The target is a polymerase nucleotidyl transferase domain-containing protein from a Syntrophomonadaceae bacterium.

Target sequence: MAIEHVNTLSEKLLHRFDPVMVLLFGSYAKGNNHMDSGVDLCLVVEAETPEIRQQLEYEIEHFLYSEEDILPVDVIVYSKQEWSENIGDPASFATHILKDGVVLYERQ

Starting binder sequence: DLGFEVFDSYEKKGKVFLVLYSEKTSIARVLVNDEKLAEDVKKALEEYKGKELEIFRLNGFYSIDFETKFLDKPEKRFFLKKLFRLVKRIEKKL

Predicted complex (target, then binder):
Amino acid sequence: MAIEHVNTLSEKLLHRFDPVMVLLFGSYAKGNNHMDSGVDLCLVVEAETPEIRQQLEYEIEHFLYSEEDILPVDVIVYSKQEWSENIGDPASFATHILKDGVVLYERQ
Amino acid sequence: DLGFEVFDSYEKKGKVFLVLYSEKTSIARVLVNDEKLAEDVKKALEEYKGKELEIFRLNGFYSIDFETKFLDKPEKRFFLKKLFRLVKRIEKKL
């Protein structure tokens, strides 16, 4: 259930939003999901400004909500610049996601 | 003034709750107008955070505050959204 549905969500996100990277993290990445747990996804996207990244985040959330009424999905969205600025700081949330998460897609 | 801003709010059948955040202090605040809901939210947050929390009264509400460590704007919104959904889920179960 979890990984196959997550792969389907990832494929939909790839086609609709063309992200740089998609990662699964949280309880689903650890195999420790519960009925009340949501799927935690991190997307890295091309966005020139924080305002554009935030607008994309709202669009991604709206898309996921309309597609997955049965399984809760929470998403965090970084721009490519925000991601690279945070990776390498061992205290950042982005580094935590990369360390404990599963990369579902990475643009070459 | 601790600089709390409302992130989101909910009202149904006379029960009201709000989630607030203070950039100045990095404290998240849950305000609820129902004592049972406040106790249930407190227990859930203590279980999740692994530390004891307190309920105090604030202008006719029950308040639960806890510290956060948001490193940038994406984390802030992500965590506040999950907090709001937690409170809403608890409210629905009564």
């Amino acid at each position: 259930m979890a990984i196959e549905h997550v792969n389907t969500l990832s494929e939909k996100l790839l086609h609709r939003f063309d992200p740089v990277m998609v990662l699964l993290f949280g309880s689903y990445a650890k195999g420790n999901n519960h009925m009340d747990s949501g799927v935690d996804l991190c997307l890295v996207v091309e966005a020139e400004t924080p305002e554009i990244r935030q607008q994309l985040e709202y669009e991604i959330e709206h898309f996921l909500y309309s597609e997955e009424d049965i399984l809760p999905v929470d998403v965090i969205v970084y721009s490519k610049q925000e991601w690279s600025e945070n990776i390498g700081d061992p205290a950042s949330f982005a580094t935590h996601i990369l360390k404990d998460g599963v990369v579902l897609y990475e643009r070459q | 003034d601790l600089g709390f801003e409302v992130f989101d709010s909910y009202e149904k059948k006379g029960k009201v709750f709000l989630v607030l955040y203070s950039e100045k202090t990095s404290i998240a605040r849950v305000l609820v107008n129902d004592e049972k809901l406040a106790e249930d939210v407190k227990k859930a947050l203590e279980e999740y955070k692994g530390k004891e929390l307190e309920i105090f009264r604030l202008n006719g509400f029950y308040s639960i505050d806890f510290e956060t460590k948001f490193l940038d704007k994406p984390e802030k919104r992500f965590f506040l959204k999950k907090l709001f959904r937690l409170v809403k889920r608890i409210e629905k179960k009564l």

Every structure and binding outcome described here comes from computational prediction, and none was measured.

## Mutant 1: K82N

The complex with the binder bearing K82N was predicted to be looser than with the template, the best design so far and at this point the starting sequence. K82, on the binder's second helix, had formed salt bridges with D40 and D74, two acidic strand residues of the target. Asparagine is shorter and uncharged, but the mutant could not be placed reliably, so the cause of the decline remained open.

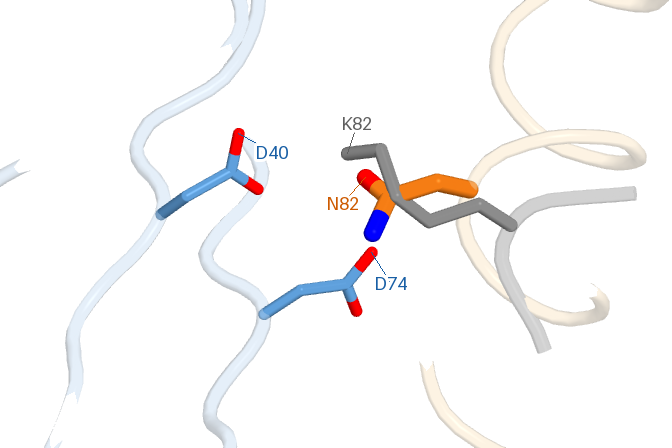
K82N beside target D40 and D74, with the old side chain in gray, the new one in orange and target residues in blue. Dashes in these pictures mark polar contacts in a single prediction; some don't hold up in repeat predictions, and the text doesn't count them.

## Mutant 2: R89K

The R89K mutant was compared with the template, and its predicted binding was equivalent. Arginine, late in helix 2, had only grazed the target's loop residue D36, and lysine did the same, while binder K82 gained some packing against target D74. Exchanging one positive side chain for another at such a marginal contact apparently mattered little, and the template was retained.

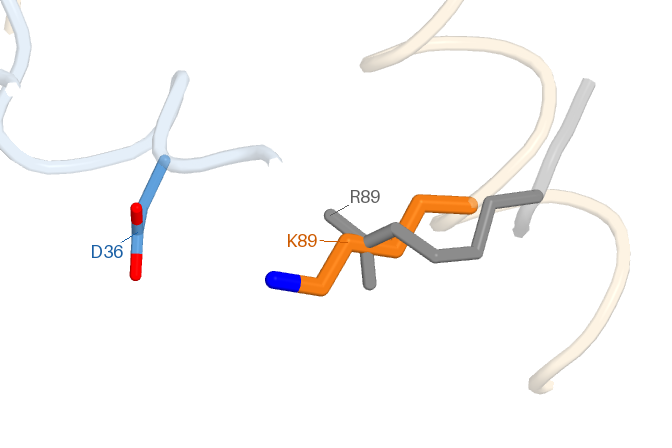
R89K with target D36.

## Mutant 3: R77Y

With R77Y, the binder was expected to bind more weakly than the template. From helix 2, R77 had made salt bridges with E57 and E61 on a target helix and had lain against target Y58. No dependable model of the mutant complex emerged. Tyrosine can pack against another ring but cannot pair with glutamates by charge, which is a plausible source of the loss.

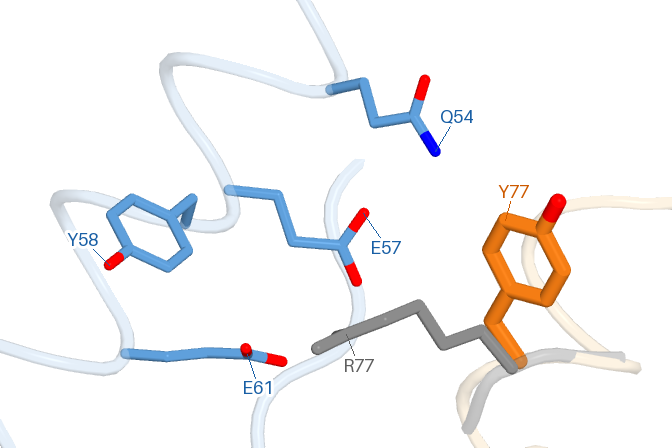
R77Y with target Q54, E57, Y58 and E61.

## Mutant 4: F79Q

The predicted effect of F79Q on binding was detrimental. F79, also in helix 2, had no consistent contact with the target, and the mutant's position was uncertain, so the contacts offered no explanation. The phenylalanine may instead have supported the binder's own structure, a role for which a polar, flexible glutamine would be poorly suited.

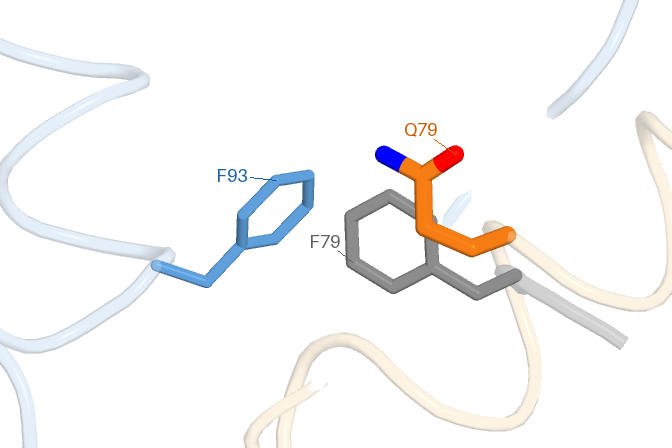
F79Q with target F93.

## Mutant 5: R85H

R85H left the modelled affinity level with the template's. The helix 2 arginine had formed a salt bridge with target D74. Histidine made a hydrogen bond to the same aspartate, and binder K82 additionally packed against it. A shorter polar partner thus seemed sufficient here, but it brought no advantage and R85 stayed.

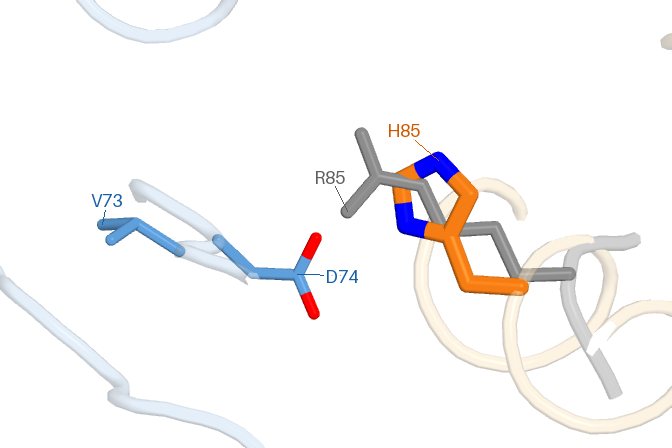
R85H with target V73 and D74.

## Mutant 6: F78S

The complex bearing F78S was likely to be far looser than the template's. From helix 2, the binder's F78 had nestled against target F25, F93 and the strand residues D40, D74, V75 and I76. The serine mutant had no well-defined placement. A small hydroxyl side chain could cover very little of this largely hydrophobic patch, so the mutation probably removed a main anchor.

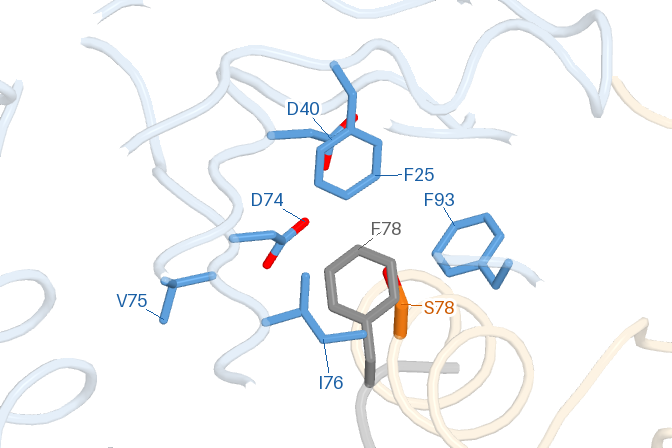
F78S with target F25, D40, D74, V75, I76 and F93.

## Mutant 7: F78W

Set against the template, the F78W mutant was judged equivalent in predicted binding. Tryptophan kept the phenylalanine's packing on target F25, D40, D74, I76 and F93, lost the contact with V75, and added a hydrogen bond to D40. The site evidently had room for a larger aromatic ring with a polar NH. With no net gain, phenylalanine remained in the template.

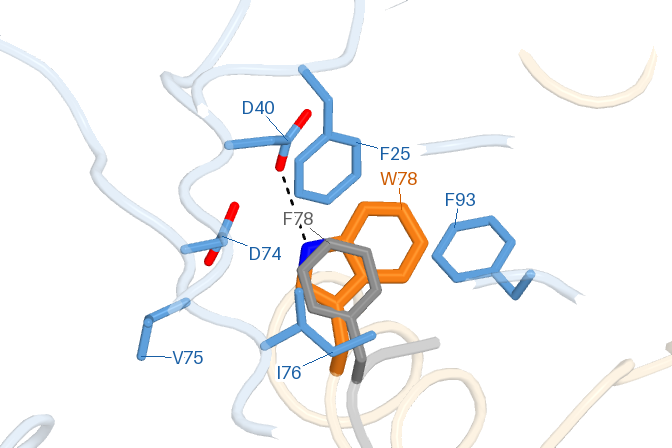
F78W with target F25, D40, D74, V75, I76 and F93.

## Mutant 8: F78I

The binder carrying F78I was predicted to bind more weakly than the template, and its orientation on the target was unresolved. Isoleucine is hydrophobic, but it is short and branches close to the backbone. It probably could not span the surface between target F25, I76 and F93 as the flat rings had, suggesting that shape counted as well as hydrophobicity.

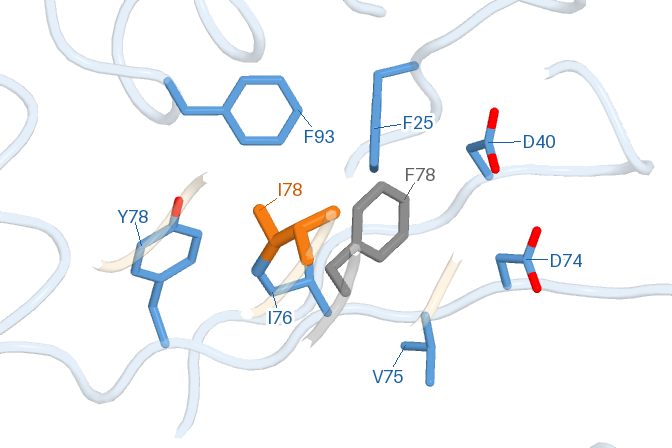
F78I with target F25, D40, D74, V75, I76, Y78 and F93.

## Mutant 9: F79Y

F79Y had an unfavorable effect on computed binding. It added only a hydroxyl to a ring that made no persistent target contact, yet the complex could no longer be modelled with confidence. Together with F79Q, this hinted at a snug, nonpolar environment within the binder, although the interface itself gave no evidence for that.

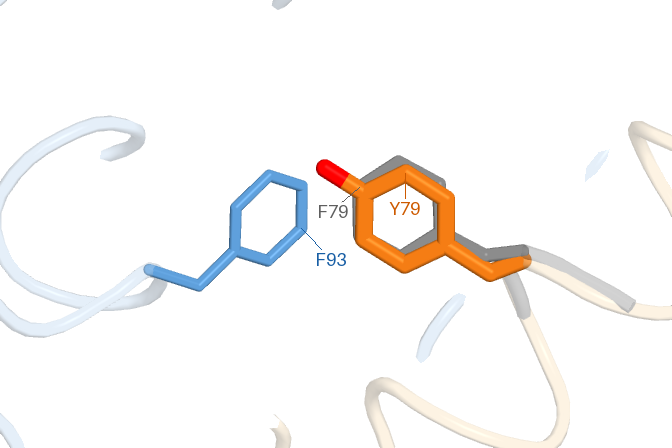
F79Y with target F93.

## Mutant 10: K82Q

With K82Q, predicted affinity decreased relative to the template. Glutamine comes closer than asparagine to the reach of lysine, but it has no charge for salt bridges to target D40 and D74. Again there was no trustworthy pose to inspect. Neither amide was an adequate substitute, though that did not establish that the charge was required.

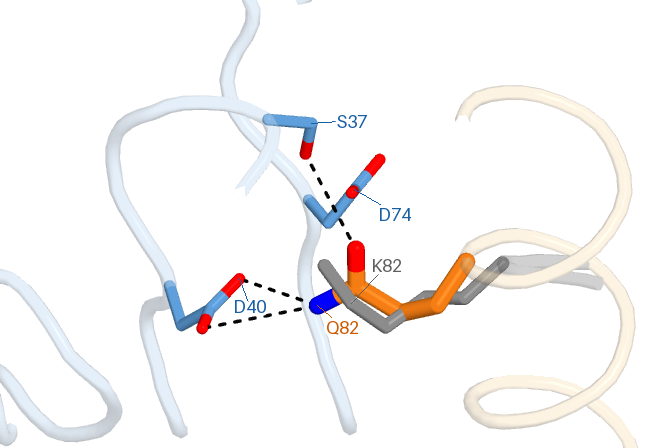
K82Q with target S37, D40 and D74.

## Mutant 11: F78R

The complex with the F78R binder was expected to be looser than with the template, and no convincing arrangement was found for it. Arginine might in principle pair with target D40 or D74, but it would also bring a charge to the patch formed by target F25, V75, I76 and F93. The substitutions at binder position 78 were most simply read as a preference for a large aromatic ring.

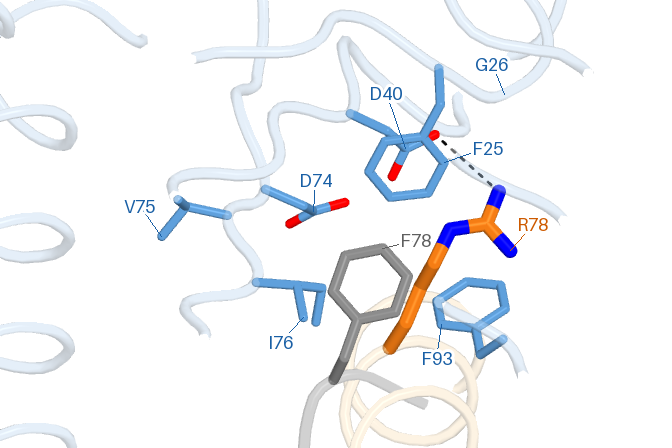
F78R with target F25, G26, D40, D74, V75, I76 and F93.

## Mutant 12: D72E

The D72E mutant was judged worse than the template in predicted binding. D72, in the binder loop before helix 2, had only brushed target Y78 and N86, and the glutamate version could not be positioned reliably. Such faint contacts did not account for the result. Since the charge was unchanged, the extra methylene may have disturbed the loop's local geometry.

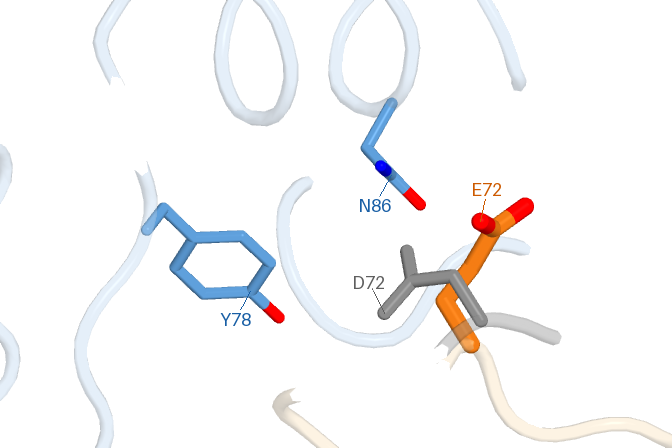
D72E with target Y78 and N86.

## Mutant 13: K81E

With K81E, the binder was computed to bind more weakly than the template. The helix 2 lysine had both packed against target E61 and formed a salt bridge with it. The mutant gave no clear binding mode, but reversing the charge would set one carboxylate against another, so repulsion from this acidic target helix was the likely cause.

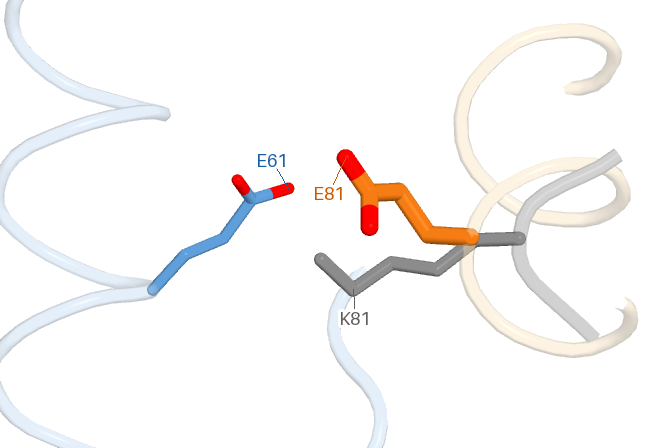
K81E with target E61.

## Mutant 14: K82P

The predicted effect of K82P was strongly detrimental, and the binder had no reliable position on the target. Proline cannot make the lysine's salt bridges to target D40 and D74, but neither could the amides, which cost less. It also lacks a backbone NH, and in the middle of helix 2 it probably distorted the segment carrying the binder's main contacts.

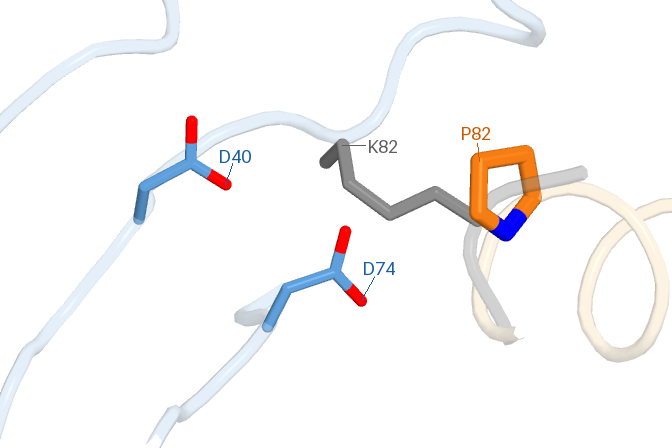
K82P with target D40 and D74.

## Mutant 15: K82G

K82G gave a predicted affinity that matched the template's. Glycine made no sustained contact with the target, so both salt bridges, to target D40 and D74, were lost at no evident cost. Loss of charge alone therefore could not explain the asparagine and glutamine results. An amide might fit awkwardly where glycine simply leaves space, but the contacts did not settle this. Lysine was kept.

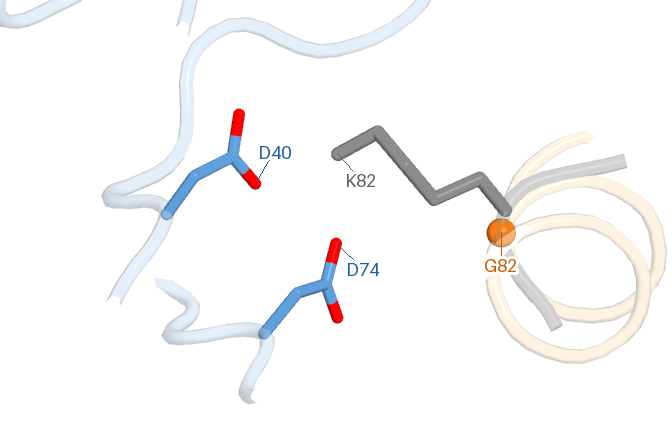
K82G with target D40 and D74.

## Mutant 16: K93M

The complex bearing K93M was likely no different in strength from the template's. The position lies at the binder's C-terminal end of helix 2, and neither lysine nor methionine engaged the target consistently. Trading a charge for a hydrophobic side chain seemed to matter little there, and the mutation was not carried forward.

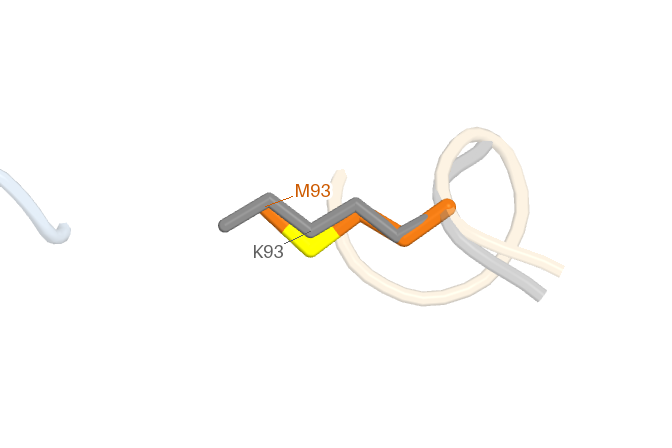
K93M, with the old binder superposed on the new pose and no target residue near enough to be drawn.

## Mutant 17: F79A

Compared with the template, the F79A mutant was predicted to bind less well, and its placement was ambiguous. Alanine is nonpolar and favors helices, so neither added polarity nor poor helix propensity was a likely culprit. With glutamine, tyrosine and alanine all unfavorable at a position lacking stable target contacts, I inferred that the particular fit of phenylalanine helped hold the binder in shape.

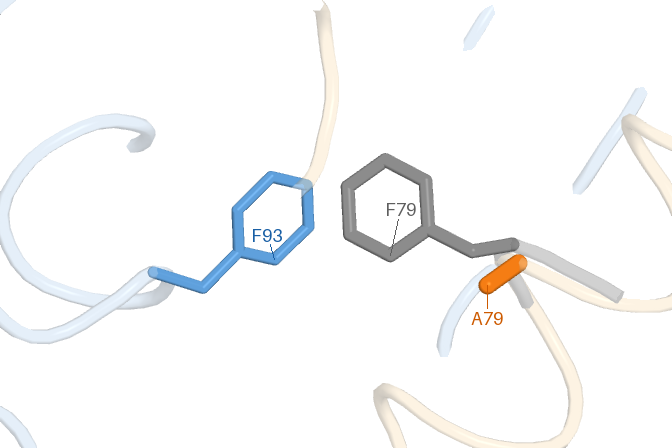
F79A with target F93.

## Mutant 18: P74D

The binder carrying P74D was predicted to bind far more strongly than the template. Proline, near the start of helix 2, had packed against target R53, I76 and Y78. The aspartate instead hydrogen-bonded to target Y78 and packed against both that ring and target F93.

The binder also shifted on the target. Its D72 now rested on target F93 and hydrogen-bonded to that residue's backbone. Its R77 lost the packing on target Y58 and the salt bridge to E61, and came close to the like-charged target R53. A carboxylate is a good acceptor for a tyrosine hydroxyl, and removing the rigid proline may have let the neighboring loop settle against the target. Those gains apparently outweighed the costs at R77, though the new bond and the shift could not be credited separately. This mutant became the template.

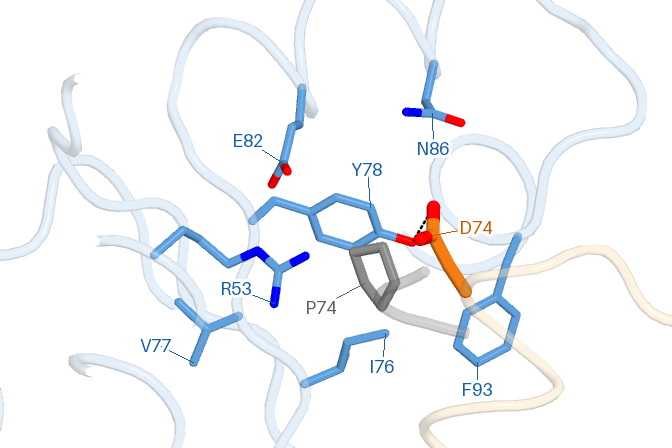
P74D with target R53, I76, V77, Y78, E82, N86 and F93.

## Mutant 19: L31Q

The effect of L31Q on predicted binding was favorable relative to the P74D template. The position lies in the binder's third strand, and neither leucine nor glutamine made a lasting target contact. Elsewhere, binder Y48 in helix 1 and L86 in helix 2 gained packing on the target's loop residue M35. L86 gave up its contact with target D36, and binder K82 lost a hydrogen bond to the backbone of target S37. The benefit was presumably indirect, perhaps a small adjustment in how the helices met this loop, but the contacts did not reveal how glutamine produced it. The mutation was kept.

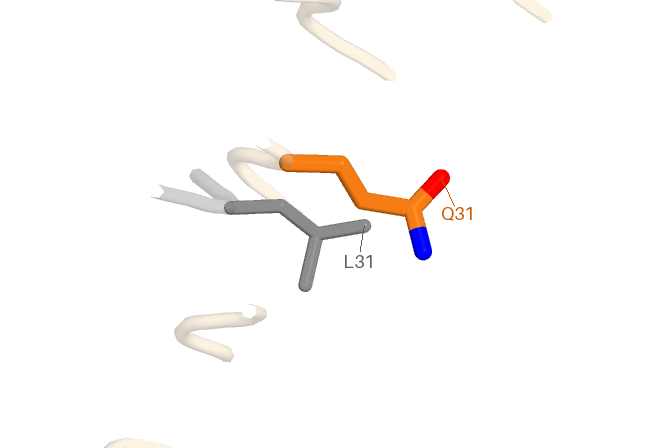
L31Q, with no target residue close enough to be shown.

## What the predictions favor

The best design was L31Q/P74D, which had a confidently modelled interface and was predicted to bind far better than the starting binder.

Final binder sequence: DLGFEVFDSYEKKGKVFLVLYSEKTSIARVQVNDEKLAEDVKKALEEYKGKELEIFRLNGFYSIDFETKFLDKDEKRFFLKKLFRLVKRIEKKL

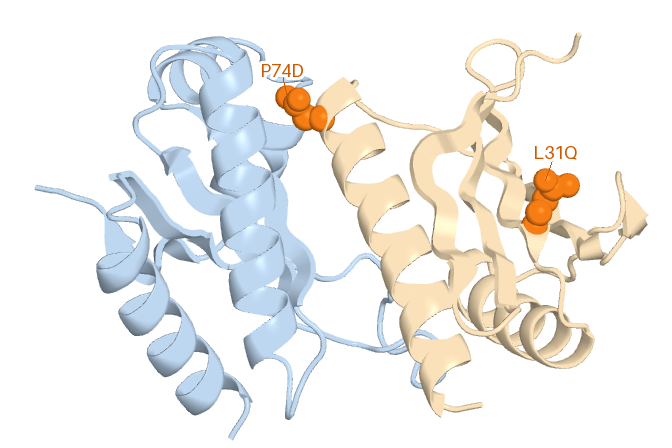
The whole final complex, with the target in pale blue, the binder in pale orange and the side chains that differ from the start as orange spheres.

The predictions favor an interface carried by helix 2 and the loop before it. At its center, binder position 78 needs a large aromatic ring against target F25, V75, I76 and F93. Phenylalanine and tryptophan served about equally, whereas isoleucine, arginine and especially serine fared worse. At binder position 74, aspartate is much preferred to proline, and it hydrogen-bonded to target Y78. In the final model, binder L71, D72, D74 and E75 all gathered on target F93, with D72 also bonding to its backbone.

Around this anchor, the target's acidic surface was met by positive side chains. In the final complex, binder R77 paired with target E57, K81 with E57 and E61, K82 with D40 and D74, R85 with E68, and R89 with D36. These positions were varied only before the pose shifted, and they were not equally demanding. R77 and K81 appeared worth preserving, while histidine at 85, lysine at 89 and even glycine at 82 were tolerated. Binder Y48 and L86 added nonpolar packing on target M35, which appeared when glutamine replaced leucine at binder position 31, away from the interface.

On the binder, the predictions argue against tyrosine at 77, an acid at 81, an amide or above all proline at 82, and lengthening D72 to glutamate. They also favor leaving F79 alone, since every replacement tried there weakened predicted binding even though it had no steady contact with the target.